# Side-chain variants of a minibinder against a YqbF C-terminal domain-containing protein

The starting design was a 94-residue helical minibinder set against a YqbF C-terminal domain-containing protein from Bacillaceae. Its first and second helices lay against the target's strands and nearby residues, while the start of the first helix and the fifth helix met a helical region later in the target chain.

Target sequence: MPKYIAKAYLVKNGKVIQTDNEVELTEEEAKRLGDKVEAVDPKENDGEGAAGNGKGEDMYTEASIKKLSADEQKAIVEQLEGDLSELTNEEKRINFILENQ

Starting binder sequence: SMFRKVKNIARGVAKVFKKMRTAREFLRALDDMIESLKELGDDELADLLKSVHTTISNNAGPDASMKDVFKTIMTKVPKKGGLFLITFAQAVNQ

Modelled complex:
Amino acid sequence: MPKYIAKAYLVKNGKVIQTDNEVELTEEEAKRLGDKVEAVDPKENDGEGAAGNGKGEDMYTEASIKKLSADEQKAIVEQLEGDLSELTNEEKRINFILENQ
Amino acid sequence: SMFRKVKNIARGVAKVFKKMRTAREFLRALDDMIESLKELGDDELADLLKSVHTTISNNAGPDASMKDVFKTIMTKVPKKGGLFLITFAQAVNQ
């Protein structure tokens, strides 16, 4: 997979790529982005690790969900396509969110 | 996987937000991200960030501090973006 260097803030698959970080793109994607990417010489880039961006807190915890209002919890359940008629209390909503995130 | 994409973009936008000093700087970064999303075909995410961009543009001056920008985002962005807003706020405050 070809690697490129971002010359502007990019977003690939929902992840923000900061300027000067590497991103894997198809040739078509790189063509569409144009001047916003620069091709990487595979041989010269072999020894350089990209600085990790975010080991994420991609997931809610029980504690963080408890800080949310009931309406906020229900919004998350709806985005996860859950059935609010079955998830009638906070504990049920928390368990659903934890299992489906 | 839209849920995961929204969380990821909220975290990424928060990292960019923390680097900026004024609304003008942040709006320029948002423009770059929106264009990238459109070019790569993520129109739903592009629309989400456009809503954030429009909200800031309409309610904050270009020289507004990032404290004022944060308040504007959290109070004026439509609630249908709730997962984005919650995730964004958590990431900024860390």
């Amino acid at each position: 997979m070809p690697k490129y260097i971002a010359k502007a803030y990019l977003v690939k698959n929902g992840k923000v790529i900061q300027t000067d970080n590497e991103v894997e793109l198809t040739e078509e994607e790189a063509k569409r982005l144009g001047d916003k990417v620069e091709a990487v010489d595979p041989k010269e880039n072999d020894g350089e690790g990209a600085a990790g961006n975010g080991k994420g807190e991609d997931m809610y915890t029980e504690a963080s969900i408890k800080k949310l209002s009931a309406d906020e919890q229900k919004a998350i359940v709806e985005q996860l396509e859950g059935d609010l008629s079955e998830l009638t209390n906070e504990e049920k909503r928390i368990n659903f969110i934890l299992e489906n995130q | 996987s839209m849920f995961r994409k929204v969380k990821n973009i909220a975290r990424g936008v928060a990292k960019v937000f923390k680097k900026m000093r004024t609304a003008r700087e942040f709006l320029r970064a948002l423009d770059d991200m929106i264009e990238s999303l459109k070019e790569l075909g993520d129109d739903e995410l592009a629309d989400l960030l456009k809503s954030v961009h429009t909200t800031i543009s309409n309610n904050a001056g270009p020289d507004a501090s990032m404290k004022d920008v944060f308040k504007t985002i959290m109070t004026k962005v439509p609630k249908k973006g709730g997962l984005f807003l919650i995730t964004f706020a958590q990431a900024v405050n860390q």

All structures were computed rather than measured, and each change in binding reflects how a structure prediction model rated the interface. Each candidate was made from, and compared with, the best binder so far, called the template.

## p.Lys15Gln and p.Asp32Leu

Together, p.Lys15Gln and p.Asp32Leu were expected to hurt binding, and the template stood. In helix 1, Gln15 gave up the lysine's marginal contact with target Gln18, while in helix 2, Leu32 lay against target Tyr9 as the aspartate had. Elsewhere, binder Arg11 lost its salt bridge to target Asp58, and binder Phe3 and Met20 left target Tyr60 and Tyr9, respectively. These losses may explain the decline, but neither mutation was tested alone.

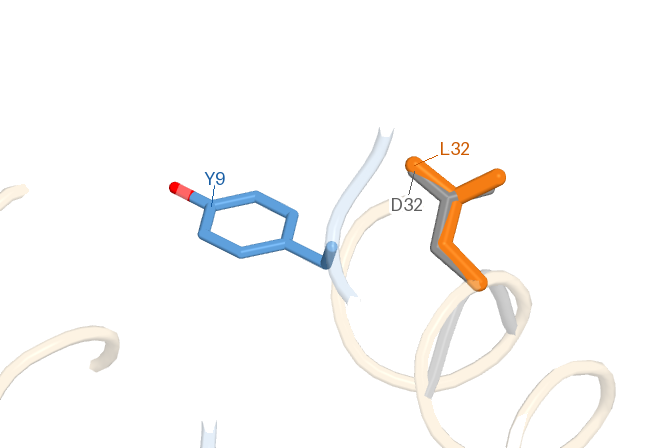
The p.Asp32Leu site beside target Tyr9, with the old binder laid onto the new pose, the old side chain gray, the new one orange and the target blue. Each close-up shows one of several predicted models, with close polar atoms joined by dashes; some don't hold up in repeat predictions, and the text doesn't count them.

## p.Phe3Tyr

The mutation p.Phe3Tyr was expected to make little difference and was not kept. In helix 1, Phe3 had nestled among target Tyr60, Ile76, Leu80 and Gln101, whereas tyrosine retained only Leu80. The contacts did not explain why this loss was tolerated.

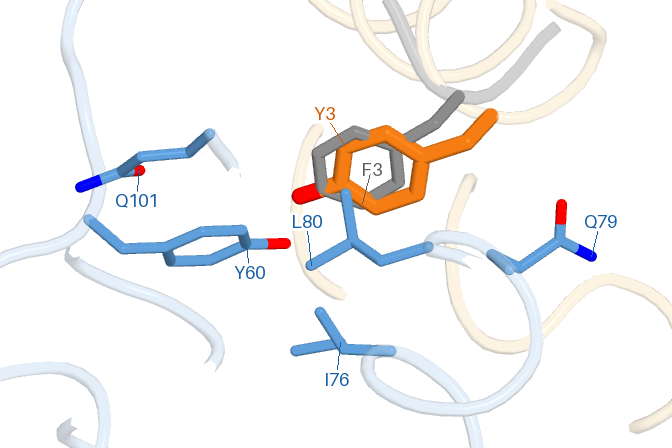
The p.Phe3Tyr site with target Tyr60, Ile76, Gln79, Leu80 and Gln101.

## p.Glu39Leu and p.Gly81Tyr

The pair p.Glu39Leu and p.Gly81Tyr was expected to help, and this candidate became the template. In helix 2, Glu39 had made a backbone hydrogen bond to target Arg32; Leu39 instead packed against target Leu33 and Lys36. In a binder loop, Tyr81 reached target Gln79 where glycine had made no lasting contact. Neighboring Lys80 and Gly82 gained backbone hydrogen bonds to that glutamine, and binder Leu83 met target Ile76. Added packing at either site could have been responsible.

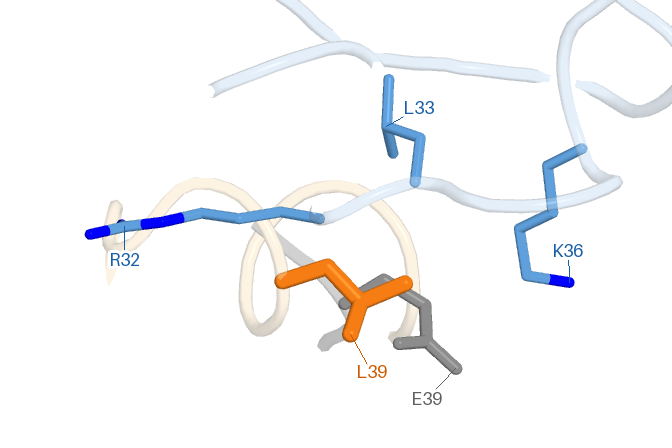
The p.Glu39Leu site with target Arg32, Leu33 and Lys36.

## p.Lys15Asp

No real change in binding was expected from p.Lys15Asp, which was set aside. Binder Lys15 had no stable partner in this template, and aspartate only grazed target Gln18. The position was probably too peripheral for a charge reversal to matter.

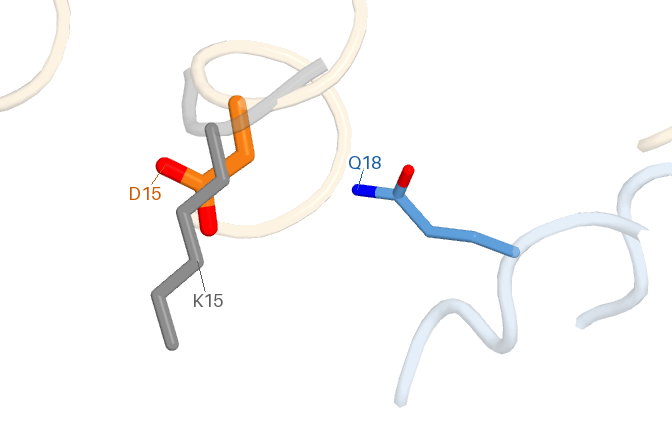
The p.Lys15Asp site beside target Gln18.

## p.Ala89Lys

The mutation p.Ala89Lys was expected to help and was carried forward. Alanine in helix 5 had made no consistent contact, but the longer, positively charged lysine formed a salt bridge with target Glu72. This apparently outweighed the loss of binder Leu40's contact with target Lys12 and of the backbone hydrogen bond between binder Lys80 and target Gln79.

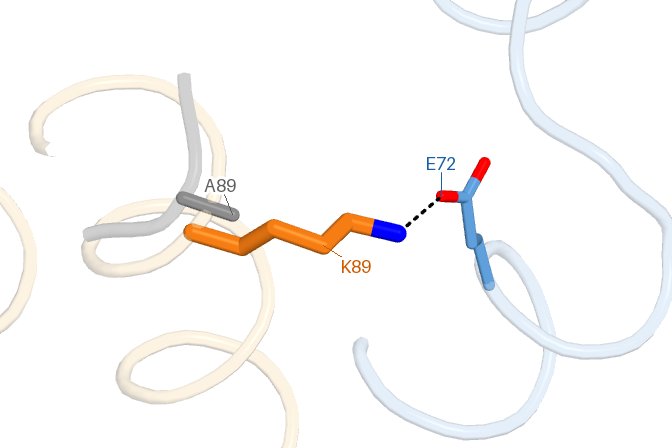
The p.Ala89Lys site beside target Glu72.

## p.Val6Gln

Introducing p.Val6Gln was expected to hurt, so valine stayed. In helix 1, Val6 had rested against target Gln79, which the new glutamine only brushed. Binder Phe3 and Ile9 also lost packing with target Gln101 and Gly14, respectively, and binder Lys7 lost its hydrogen bond to target Asp58. A compact nonpolar side chain may have seated this helix better.

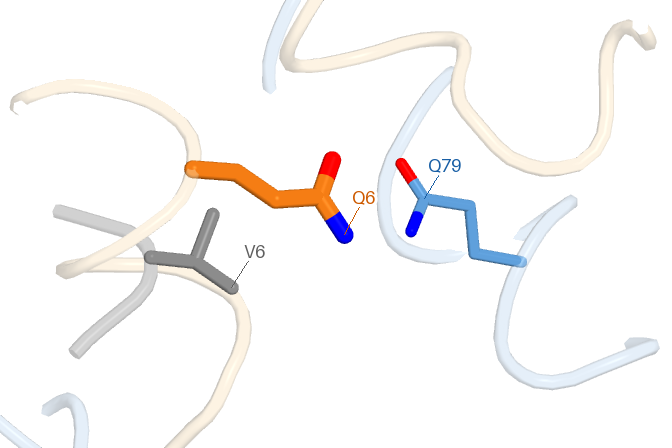
The p.Val6Gln site beside target Gln79.

## p.Met33Ile and p.Leu37Arg

Combining p.Met33Ile with p.Leu37Arg was expected to hurt severely, and both were dropped. These helix 2 positions kept their partners, target Val11 and Val16 for Ile33 and target Val11 for Arg37, although binder Lys5 and Ile9 lost packing with target Asn13 and Gly14. A charge against nonpolar strand residues was a plausible cause, as was the branched shape of isoleucine, but their effects could not be separated.

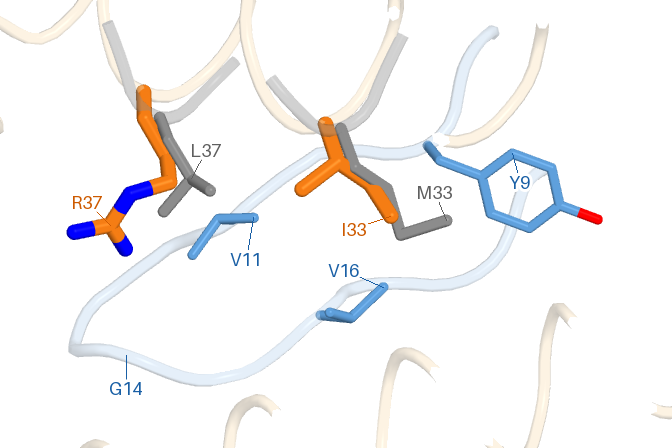
The p.Met33Ile and p.Leu37Arg sites with target Tyr9, Val11, Gly14 and Val16.

## p.Gly12Val and p.Lys19Asn

The mutations p.Gly12Val and p.Lys19Asn were expected to hurt greatly and were not adopted. In the template's first helix, Gly12 lay just within reach of target Val16, and Lys19 hydrogen-bonded to target Gln18. The candidate could not be placed reliably on the target, so its contacts were unknown. Valine may have obstructed a close approach, or the shorter asparagine may have lost the hydrogen bond.

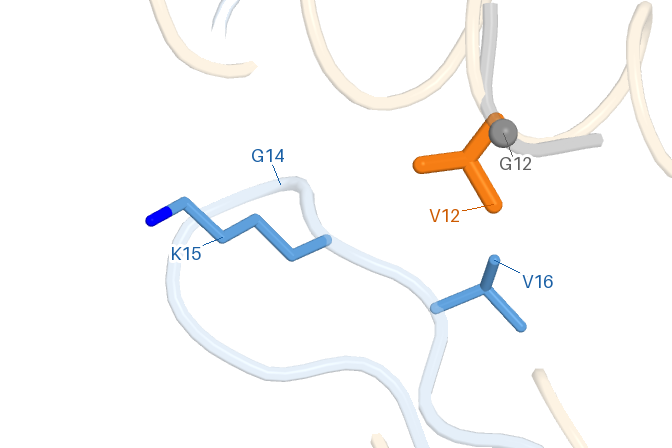
The p.Gly12Val site with target Gly14, Lys15 and Val16.

## p.Ser36Thr

The mutation p.Ser36Thr was expected to hurt badly, leaving the template unchanged. Like serine, threonine in helix 2 touched target Leu10 and hydrogen-bonded to the backbone of target Val11, and it also reached target Leu33 and Lys36. No lost contact explained the result, though the extra methyl group may have crowded a tight site.

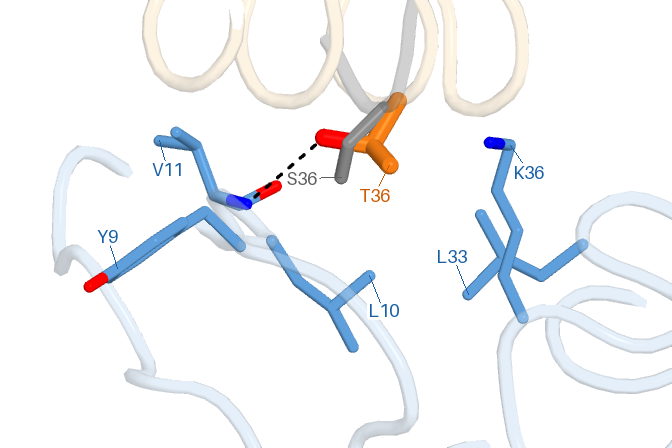
The p.Ser36Thr site with target Tyr9, Leu10, Val11, Leu33 and Lys36.

## p.Lys7Tyr

Making p.Lys7Tyr was expected to help, and it gave a new template. In helix 1, Lys7 had leaned on target Asp58 and hydrogen-bonded to its backbone, whereas tyrosine lay against target Met59 and Tyr60. Binder Phe3 gained target Ile97 and Asn100, and binder Ile86 gained target Leu68. Packing a ring against these largely nonpolar loop residues seemed worth more than the polar contacts given up, which included binder Arg11's salt bridge to target Asp58.

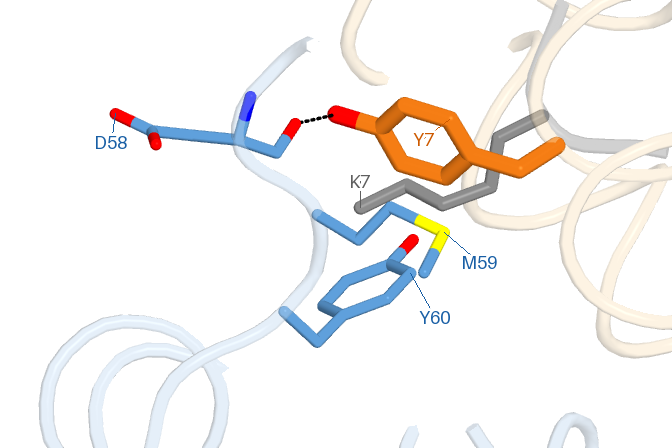
The p.Lys7Tyr site with target Asp58, Met59 and Tyr60.

## p.Asp32Asn

The mutation p.Asp32Asn was expected neither to help nor to hurt, and aspartate remained. Binder Asp32 had touched target Ala8 and Tyr9; asparagine kept only Ala8, while binder Gln90 picked up target Leu68. The negative charge therefore appeared dispensable.

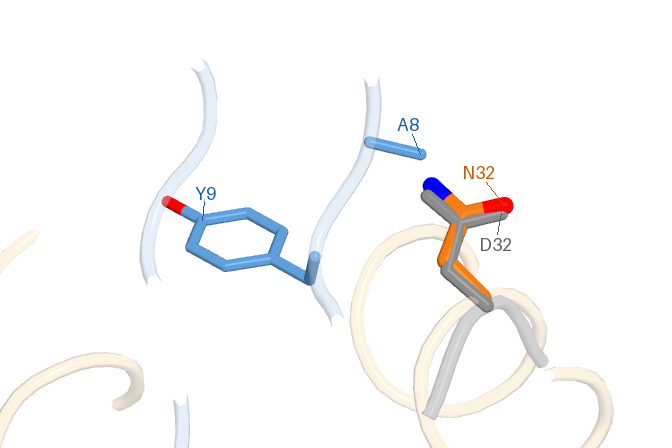
The p.Asp32Asn site with target Ala8 and Tyr9.

## p.Ile86Glu

In helix 5, p.Ile86Glu was expected to hurt substantially and was discarded. Isoleucine had fitted among target Leu68, Glu72, Ala75 and Ile76. Glutamate kept only Glu72 and Ile76 and brought two negative charges close together. Repulsion from target Glu72 and reduced nonpolar packing probably both contributed.

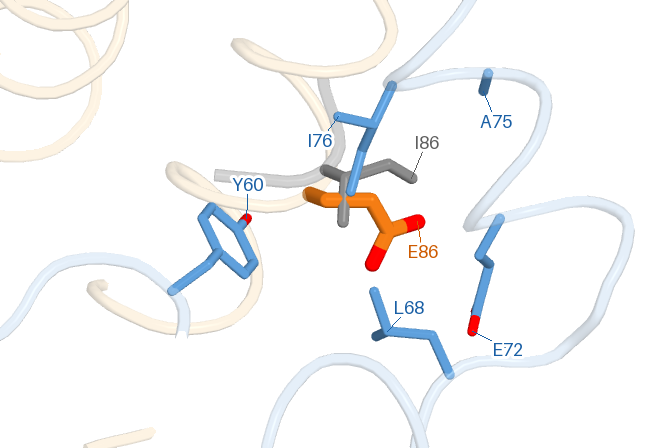
The p.Ile86Glu site with target Tyr60, Leu68, Glu72, Ala75 and Ile76.

## p.Phe3Glu and p.Tyr7Glu

Jointly, p.Phe3Glu and p.Tyr7Glu were expected to hurt severely, and the template was retained. Both binder rings had contacted target Met59 and Tyr60, with Phe3 also reaching target Leu80, Ile97, Asn100 and Gln101. Neither glutamate held a contact, the binder shifted, and its Gly82 and Leu83 lost their respective links to target Gln79 and Ile76. Carboxylates likely suited this mostly nonpolar patch poorly, although each mutation's share was unresolved.

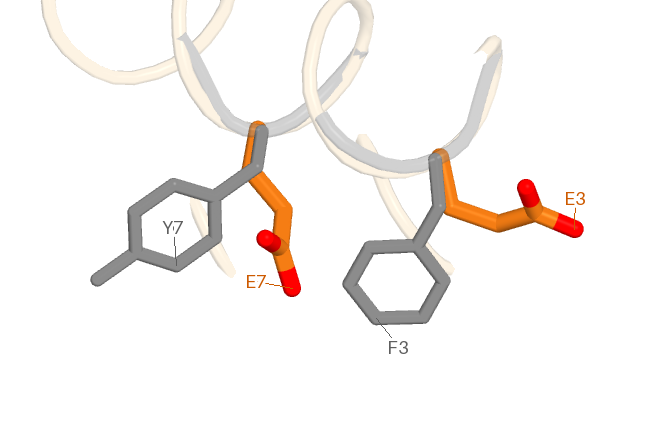
The p.Phe3Glu and p.Tyr7Glu sites, with the old binder laid onto the new pose and no target residue near enough to draw.

## p.Lys19Arg

With p.Lys19Arg, binding was expected to stay about level, and lysine was kept. Arginine preserved the hydrogen bond from helix 1 to target Gln18, suggesting that either long, basic side chain could serve.

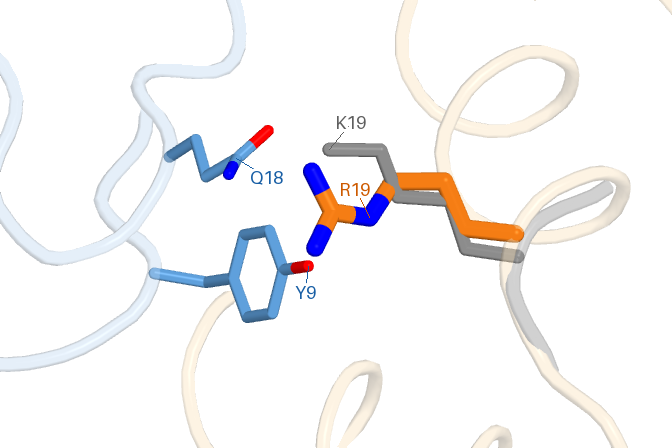
The p.Lys19Arg site with target Tyr9 and Gln18.

## p.Phe3Asp and p.Gly82Lys

Pairing p.Phe3Asp with p.Gly82Lys was expected to hurt heavily, so neither was carried forward. Binder Asp3 lost all the packing of the phenylalanine, and Lys82 in helix 5 lacked the glycine's backbone hydrogen bond to target Gln79. The binder moved, and its Tyr7 left target Met59 and Tyr60. This resembled the other candidate with an acid at position 3, but each carried a second mutation that could have contributed.

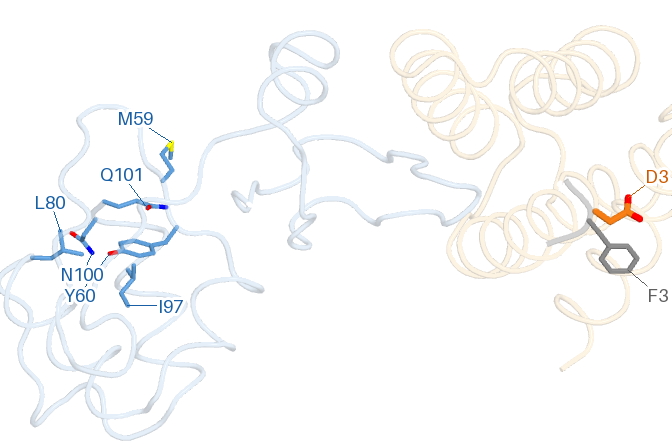
The p.Phe3Asp site with target Met59, Tyr60, Leu80, Ile97, Asn100 and Gln101.

## p.Ser36Val and p.Lys80Asn

The combination of p.Ser36Val and p.Lys80Asn was expected to hurt and did not replace the template. Binder Val36 touched target Leu10, Val11, Leu33 and Lys36 but lacked the hydroxyl for serine's hydrogen bond, and binder Asp32 left target Tyr9. In the binder loop, Lys80 had skimmed target Glu78 and Gln79, and asparagine skimmed only the latter. Alongside the threonine result, this suggested that branching fitted position 36 poorly, although valine was not tested alone.

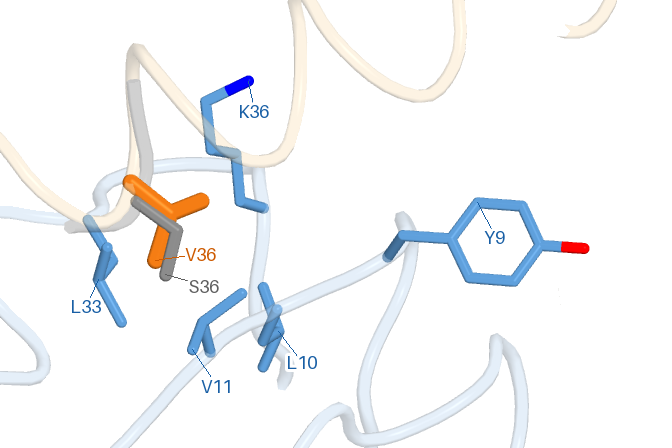
The p.Ser36Val site with target Tyr9, Leu10, Val11, Leu33 and Lys36.

## The design with p.Lys7Tyr, p.Glu39Leu, p.Gly81Tyr and p.Ala89Lys

The best design carried these four mutations. It was predicted to bind far better than the start, with a confidently modelled interface.

Final binder sequence: SMFRKVYNIARGVAKVFKKMRTAREFLRALDDMIESLKLLGDDELADLLKSVHTTISNNAGPDASMKDVFKTIMTKVPKKYGLFLITFKQAVNQ

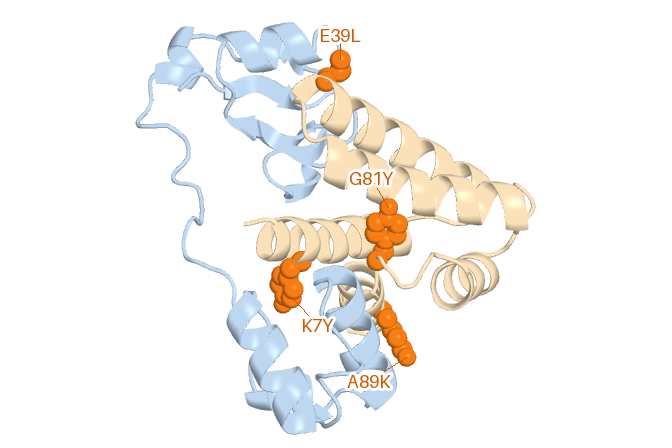
The whole final complex, with the target pale blue, the binder pale orange and the side chains that differ from the start as orange spheres.

Against the target's helical region and adjoining loop, the predictions favored aromatic rings at binder positions 3 and 7 beside target Met59 and Tyr60, nonpolar side chains at binder positions 6 and 86, and a positive charge at 89 facing target Glu72. Binder Leu39 and Tyr81 were favored as a pair. Along the target's strands, they favored a small, unbranched hydrogen-bonding serine at binder position 36 and, on evidence from paired mutations only, keeping binder Gly12, Met33 and Leu37. Binder positions 15, 19 and 32 tolerated the single polar replacements tried.

The predictions disfavored an acid at binder position 86, glutamine at 6 and branching at 36. Less certainly, since these came in pairs, they also disfavored acids at 3 and 7, arginine at 37 and larger side chains in place of binder Gly12 or Gly82.